# A nanobody against a Shewanella avidin, change by change

The target was an avidin/streptavidin-family protein from Shewanella denitrificans, and the binder was a 115-residue nanobody. Nothing here was measured: the structures were modelled, and the effect of each change was inferred from the predicted interface.

Target sequence: MAMAQELTAMSAWVNQDGSTLYINSINAQGELTGSYINRAAGFACQNSPYPVNGWVFGTAISFSTKWLNSVESCNSITSWSGFYINTGGQGKISTLWQLVVNGSSSPSQILKGQDVFSQTSA

Starting nanobody: QVQLVESGGGLVQAGGSLRLSCAASGFTISNYMVYWYRQAPGKEREWVAAIFVPLNVREYADSVKGRFTISRDNAKNTVYLQMNSLKPEDTAVYYCYVNISGDYWGQGTQVTVSA

The two are predicted to dock like this:
């Protein structure tokens, strides 16, 4: 049985803040690779690509980035967990994220929020 | 095996132009995001531009927007960086890069912009 509206590799996504997720590959085991460019106001590490790795299982998706690249380090990791849906022909990934700064010693220091990504067409 | 080979660097006067090439082998660029980085003497490597080849979507660092253009030729498996209005601050070794289950860097090509 084929999924009618499945999340596919070689796809691009933009969230409510203008940040972009590029999904490069999803292998047979569901391992995801890609890049993330942050454009959210109020966060550092903006406007340059950070590598992401994660997993896809059907409509479920998770991915993470370490905020370290050749441009800027923000001494932290963000993980997104969410799901893919298609509503009216528009693919969306709705996520909750958590950001942990290096040196955190309590769960109360974990930052969190929501990101909704809409698929960019060619 | 994955290889990236940069070419097209050289010496140019300020205000001039150069076109860099990144010839890829061992993989097909049409499926990946390909990046240009640069490193000036005594500085950390910095990102310059990227192209998400599947959708031909281009991204640029603020310092080069409007002056540099990234592009590709899928038939030649090659990514280009057209650099216009060059400044002495653009002097660096330019590298192309791809992540295919690991980091792959080219050897770099030197760009020198004289005042």
């Amino acid at each position: 049985m084929a999924m009618a509206q499945e999340l596919t590799a070689m796809s691009a996504w933009v969230n409510q803040d203008g940040s972009t997720l590029y999904i490069n590959s999803i292998n047979a085991q569901g391992e995801l690779t890609g890049s993330y460019i942050n454009r959210a106001a109020g966060f550092a590490c903006q406007n340059s690509p950070y590598p992401v790795n994660g997993w896809v299982f059907g409509t479920a998706i998770s991915f993470s980035t370490k905020w370290l690249n050749s441009v800027e380090s923000c001494n932290s990791i963000t993980s997104w967990s969410g799901f893919y849906i298609n509503t009216g022909g528009q693919g969306k990934i709705s996520t909750l994220w958590q950001l942990v700064v290096n040196g955190s010693s309590s769960p109360s220091q974990i930052l969190k929020g929501q990101d909704v990504f809409s698929q960019t067409s060619a | 095996q994955v290889q990236l080979v940069e070419s097209g660097g050289g010496l140019v006067q300020a205000g001039g132009s150069l076109r860099l090439s990144c010839a890829a082998s061992g993989f097909t660029i049409s499926n990946y995001m390909v990046y240009w980085y640069r490193q000036a003497p005594g500085k950390e490597r910095e990102w310059v531009a990227a192209i998400f080849v599947p959708l031909n979507v281009r991204e640029y660092a603020d310092s080069v927007k409007g002056r540099f253009t990234i592009s590709r030729d899928n038939a030649k498996n090659t990514v280009y960086l057209q650099m216009n209005s060059l400044k002495p601050e653009d002097t660096a070794v330019y590298y192309c890069y791809v992540n295919i289950s690991g980091d792959y860097w080219g050897q770099g090509t030197q760009v020198t912009v004289s005042a």

Residues are numbered sequentially along each chain, without an antibody numbering scheme.

The starting design lay across the target's strands and neighbouring loops. In CDR2, F52 covered target M10, S11, A12 and Y22, while P54, L55 and V57 met target M10, A122 and Y22, respectively. Binder E59 hydrogen-bonded to target Y22, leaned on I37 and formed a salt bridge with R39.

From CDR1, N31 touched target M10, Y32 and M33 lay by target N24 and Y22, and Y35 reached target S35 and P49. Framework residues Y37, R45 and W47 met the target's loops at N47 to P49 and S70. Each trial altered the best design so far, called the template.

## Trial 1: V57M

For the V57M variant, we'd expect stronger binding than the template's. Valine at this CDR2 position had reached only target Y22, whereas methionine also reached A12 and T120. Its longer, flexible side chain probably covered surface that the short, branched valine left open. M57 was carried forward.

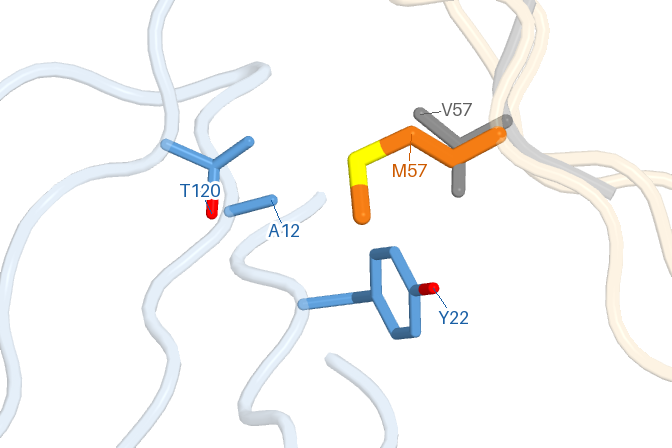
V57M beside target A12, Y22 and T120, with the old side chain gray, the new one orange and target residues blue. Only one of the repeated predictions is pictured each time, with dashes for its possible hydrogen bonds; the text goes by what most predictions agree on, which may be fewer bonds.

## Trial 2: N31Q and Y35D

The N31Q/Y35D variant was predicted to bind far less tightly than the template, and it could not be placed reliably on the target. Both changes lay in CDR1, where N31 had touched target M10 and Y35 had met target S35 and P49. Trading an aromatic ring for a short, charged group beside proline was plausibly costly, though the changes were not separated.

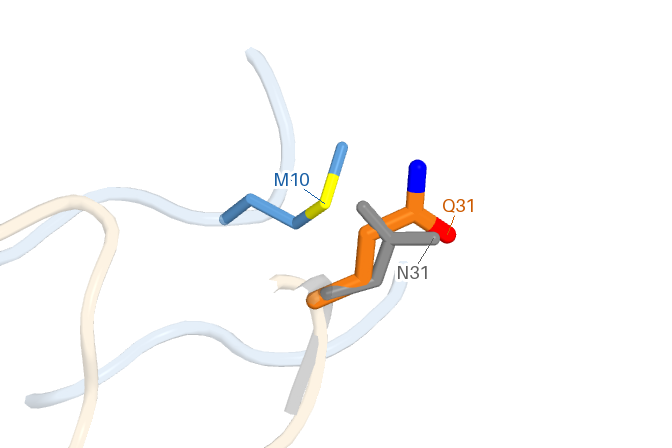
N31Q near target M10, with the variant laid onto the earlier design's pose.

## Trial 3: F52L and E59D

With F52L and E59D, predicted affinity fell far below the template's, and no dependable pose emerged. Leucine removed the flat ring that had lain against target M10, S11 and Y22. Aspartate kept the charge of E59 but shortened its reach toward target Y22 and R39. Either loss could have been responsible.

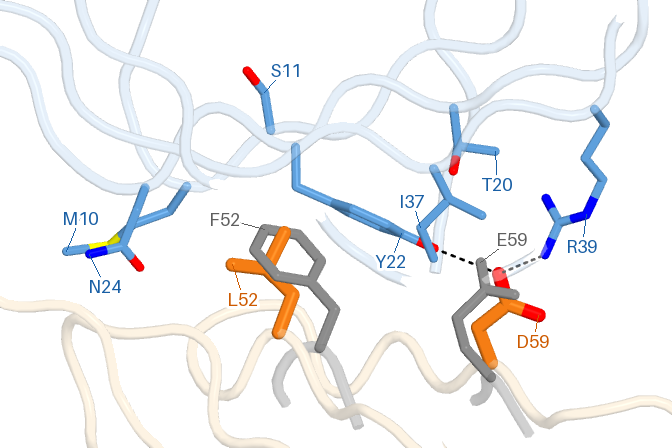
F52L and E59D with target M10, S11, T20, Y22, N24, I37 and R39.

## Trial 4: F52W

Changing F52 to tryptophan gave a binder that greatly underperformed the template in the prediction, with no trustworthy placement. As a lone change, this showed that aromatic character was not enough. The site by target M10, S11 and Y22 apparently suited a phenyl ring better than the larger indole.

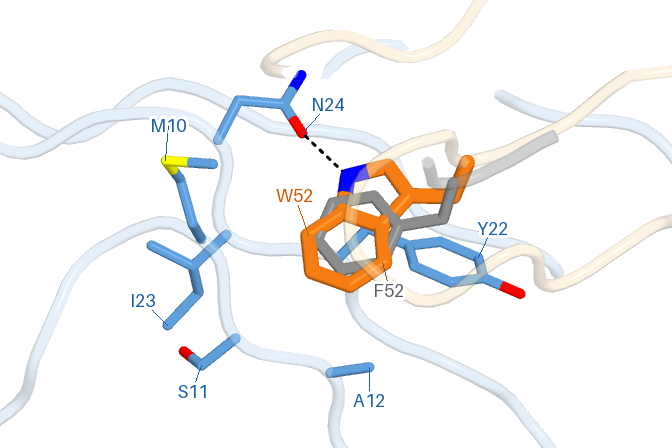
F52W among target M10, S11, A12, Y22, I23 and N24.

## Trial 5: F52Y and M57V

For F52Y with M57V, we'd expect much weaker binding than the template's. The model found no convincing pose. Restoring V57 made this simply the starting design plus F52Y, and the starting design had docked. That implicated the added hydroxyl, perhaps through crowding or the cost of burying a polar group near target M10 and Y22.

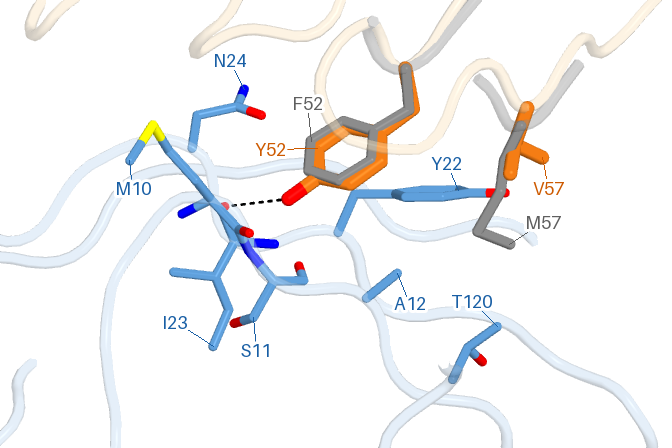
F52Y and M57V with target M10, S11, A12, Y22, I23, N24 and T120.

## Trial 6: N31Q and F52M

The N31Q/F52M variant was expected to bind much less tightly than the template, and its position on the target was uncertain. Both original residues had touched target M10. Methionine kept position 52 hydrophobic but lacked a rigid, flat face, a plausible cause, although N31Q could also have contributed.

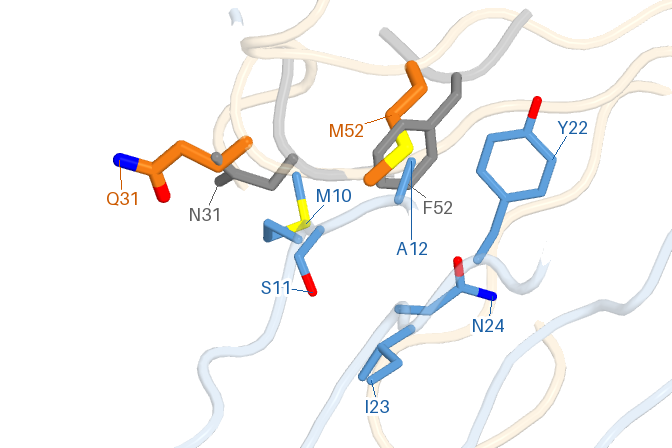
F52M and N31Q with target M10, S11, A12, Y22, I23 and N24.

## Trial 7: Y35A

Y35A lowered predicted affinity relative to the template. Alanine kept neither the hydrogen bond to target S35 nor the contact with P49, and binder R45 lost a backbone hydrogen bond to target S70. Binder Y37, W47 and M57 picked up contacts with target V71, N47 and A122, respectively, but these apparently did not make up for the missing side chain.

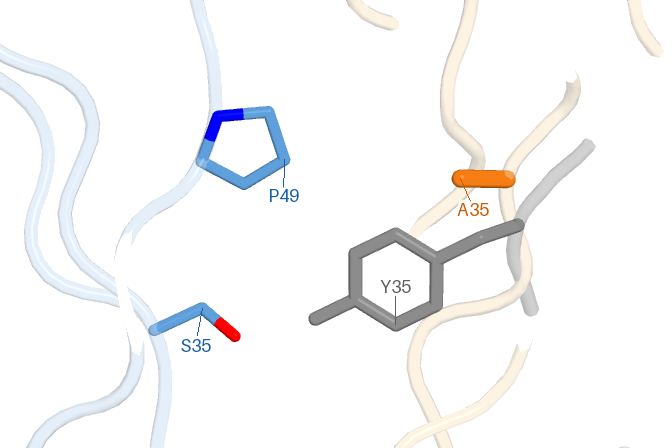
Y35A beside target S35 and P49.

## Trial 8: N31R and N99D

With N31R and N99D together, the binder was predicted to outperform the template. The contacts did not explain why. R31 touched target M10 as asparagine had, position 99 in CDR3 had no consistent partner before or after, and binder R45 lost its backbone hydrogen bond to target S70. Both changes were carried forward, with neither individually credited.

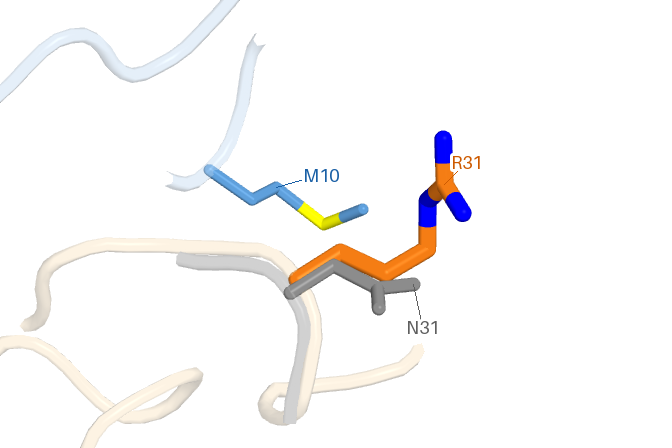
N31R next to target M10.

## Trial 9: L55F and M57L

For L55F with M57L, we'd expect binding far weaker than the template's, and no reliable pose was found. In the template's CDR2, L55 had rested against target S11 and A12, and M57 had spanned A12, Y22, T120 and A122. Phenylalanine may have been too bulky, or branched leucine unable to match methionine's reach.

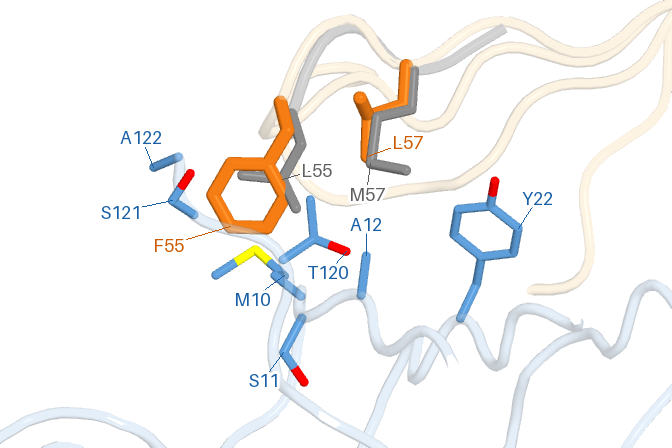
L55F and M57L with target M10, S11, A12, Y22, T120, S121 and A122.

## Trial 10: F52H and E59Q

The F52H/E59Q variant was predicted to bind far less tightly than the template and could not be docked with confidence. Histidine offered a smaller, polar ring to target M10 and Y22. Glutamine kept the length of E59 but lacked the charge for its salt bridge with target R39. Their separate costs remained unknown.

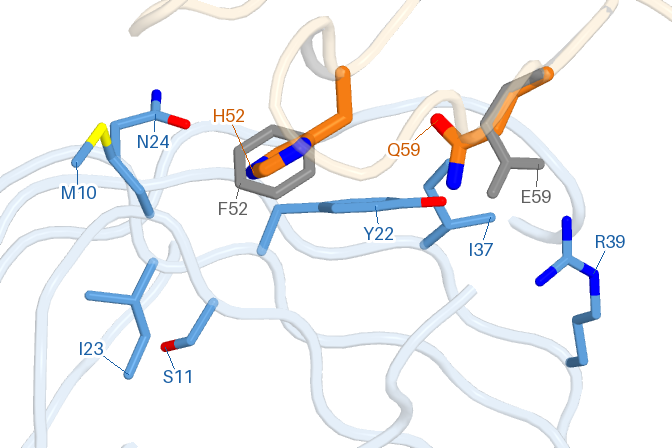
F52H and E59Q near target M10, S11, Y22, I23, N24, I37 and R39, with the variant laid onto the earlier design's pose.

## Trial 11: Y35R and M57Y

Y35R and M57Y left predicted affinity greatly diminished versus the template, without a credible pose. Arginine put a flexible, charged chain where a ring had met target P49. Tyrosine put a rigid ring where methionine had fitted among target A12, Y22 and T120. Either mismatch might have been enough.

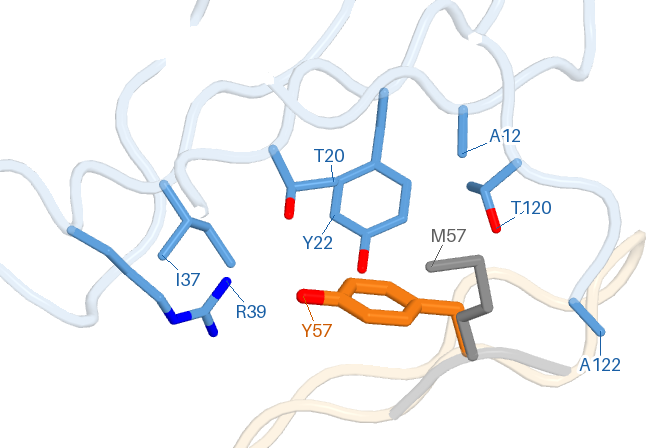
M57Y near target A12, T20, Y22, I37, R39, T120 and A122, with the variant laid onto the earlier design's pose.

## Trial 12: Y35F

With Y35F, the modelled binder performed about like the template, which stayed unchanged. Phenylalanine gave up the hydrogen bond to target S35 but still lay against P49. Set beside the alanine result, this suggested that the ring mattered and the hydroxyl was dispensable, consistent with the way aromatic faces often stack on proline.

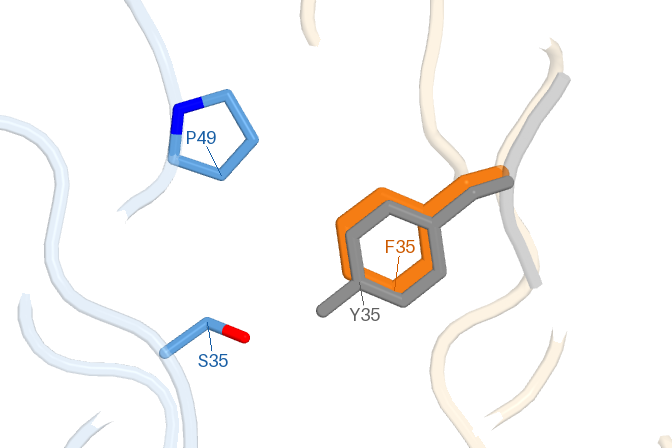
Y35F beside target S35 and P49.

## Trial 13: Y32S and Y35F

For Y32S with Y35F, we'd expect stronger binding than the template's. Binder Y32 had by now no persistent target contact, and S32 only grazed target M10, while F35 stayed against P49. Binder F52 gained a contact with target A12 as L55 lost one.

Since Y35F alone had been neutral, the gain pointed to Y32S, by itself or in combination. A smaller side chain may have let the loops settle differently. Both changes were carried forward.

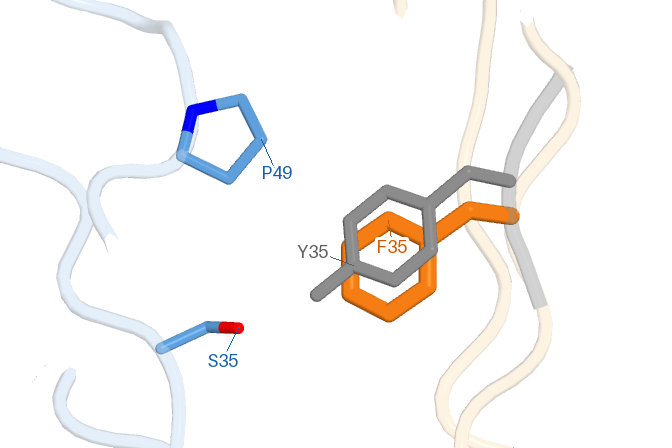
Y35F, as modelled in this variant, with target S35 and P49.

## Trial 14: M33W and F52R

The M33W/F52R variant was expected to bind far less tightly than the template, and the model could not settle on a placement. Binder M33 and F52 had both lain against target Y22. Adding bulk at one and charge at the other probably disrupted this largely nonpolar cluster.

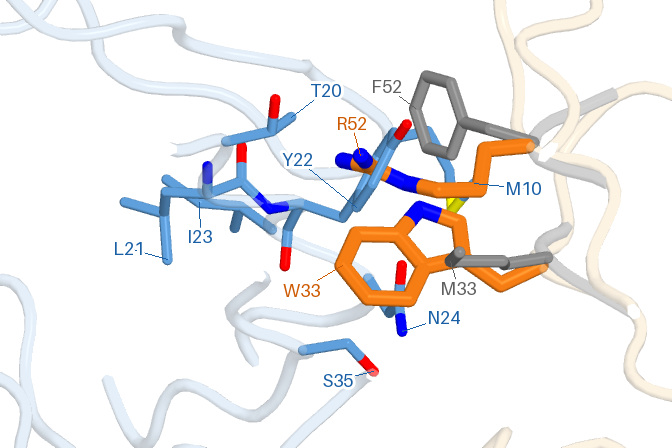
F52R and M33W near target M10, T20, L21, Y22, I23, N24 and S35, with the variant laid onto the earlier design's pose.

## Trial 15: F52Y and D99Y

With F52Y and D99Y, predicted affinity dropped far below the template's, again without a secure pose. Binder D99 had only brushed target N24, whereas F52 had covered M10, S11, A12 and Y22. Trial 5 made the hydroxyl at position 52 the likelier cause, though a bulky residue at 99 could not be excused.

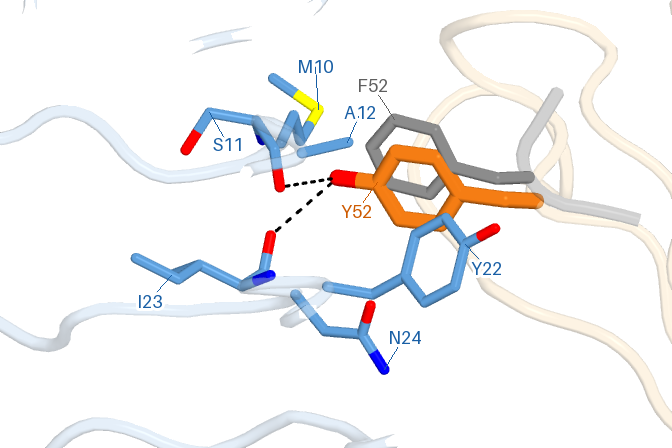
F52Y among target M10, S11, A12, Y22, I23 and N24.

## Trial 16: F52Y and M57T

Combining F52Y with M57T gave a binder predicted to underperform the template by a wide margin. This variant did dock: Y52 kept the phenylalanine's contacts and added hydrogen bonds to the backbone of target M10 and S11. T57, however, lost target A12 and T120 and scarcely reached Y22. The new hydrogen bonds did not rescue the pair, perhaps because they failed to repay the burial of a hydroxyl and the lost packing.

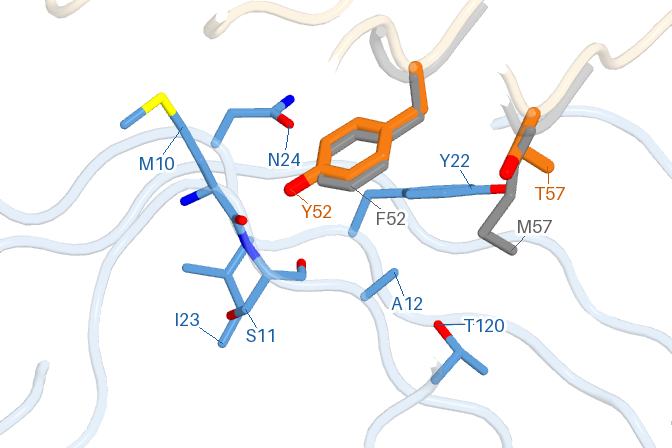
F52Y and M57T with target M10, S11, A12, Y22, I23, N24 and T120.

## The final design and what this target wants

The best design came from trial 13 and carried N31R, Y32S, Y35F, V57M and N99D. It was predicted to bind far better than the starting design, with moderate confidence in the modelled interface.

Final nanobody: QVQLVESGGGLVQAGGSLRLSCAASGFTISRSMVFWYRQAPGKEREWVAAIFVPLNMREYADSVKGRFTISRDNAKNTVYLQMNSLKPEDTAVYYCYVDISGDYWGQGTQVTVSA

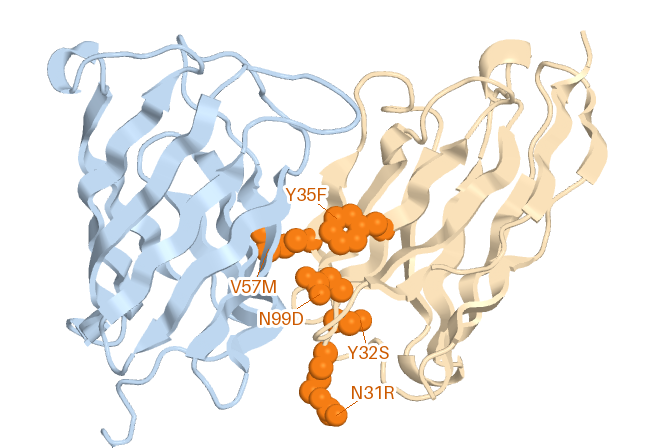
The whole final complex, with the target pale blue, the binder pale orange and side chains that differ from the start as orange spheres.

The predictions favored a close, mostly nonpolar fit over target M10, S11, A12 and Y22, centred on phenylalanine at binder position 52 and flanked by M33 and P54. Every variant replacing F52 fared far worse, although most carried a second change. Position 57 favored a long, flexible methionine reaching target A12, Y22 and T120.

Binder position 35 favored an aromatic ring against target P49, with or without a hydroxyl, alongside framework W47 on the target's loops. Glutamate at 59 linked target Y22 and R39 and looked worth keeping, though it was never changed alone. A small residue at 32 and the R31/D99 pair were also favored, for less evident reasons.

The predictions argued against enlarging or adding polarity to position 52, shortening position 57, or stripping the ring from position 35.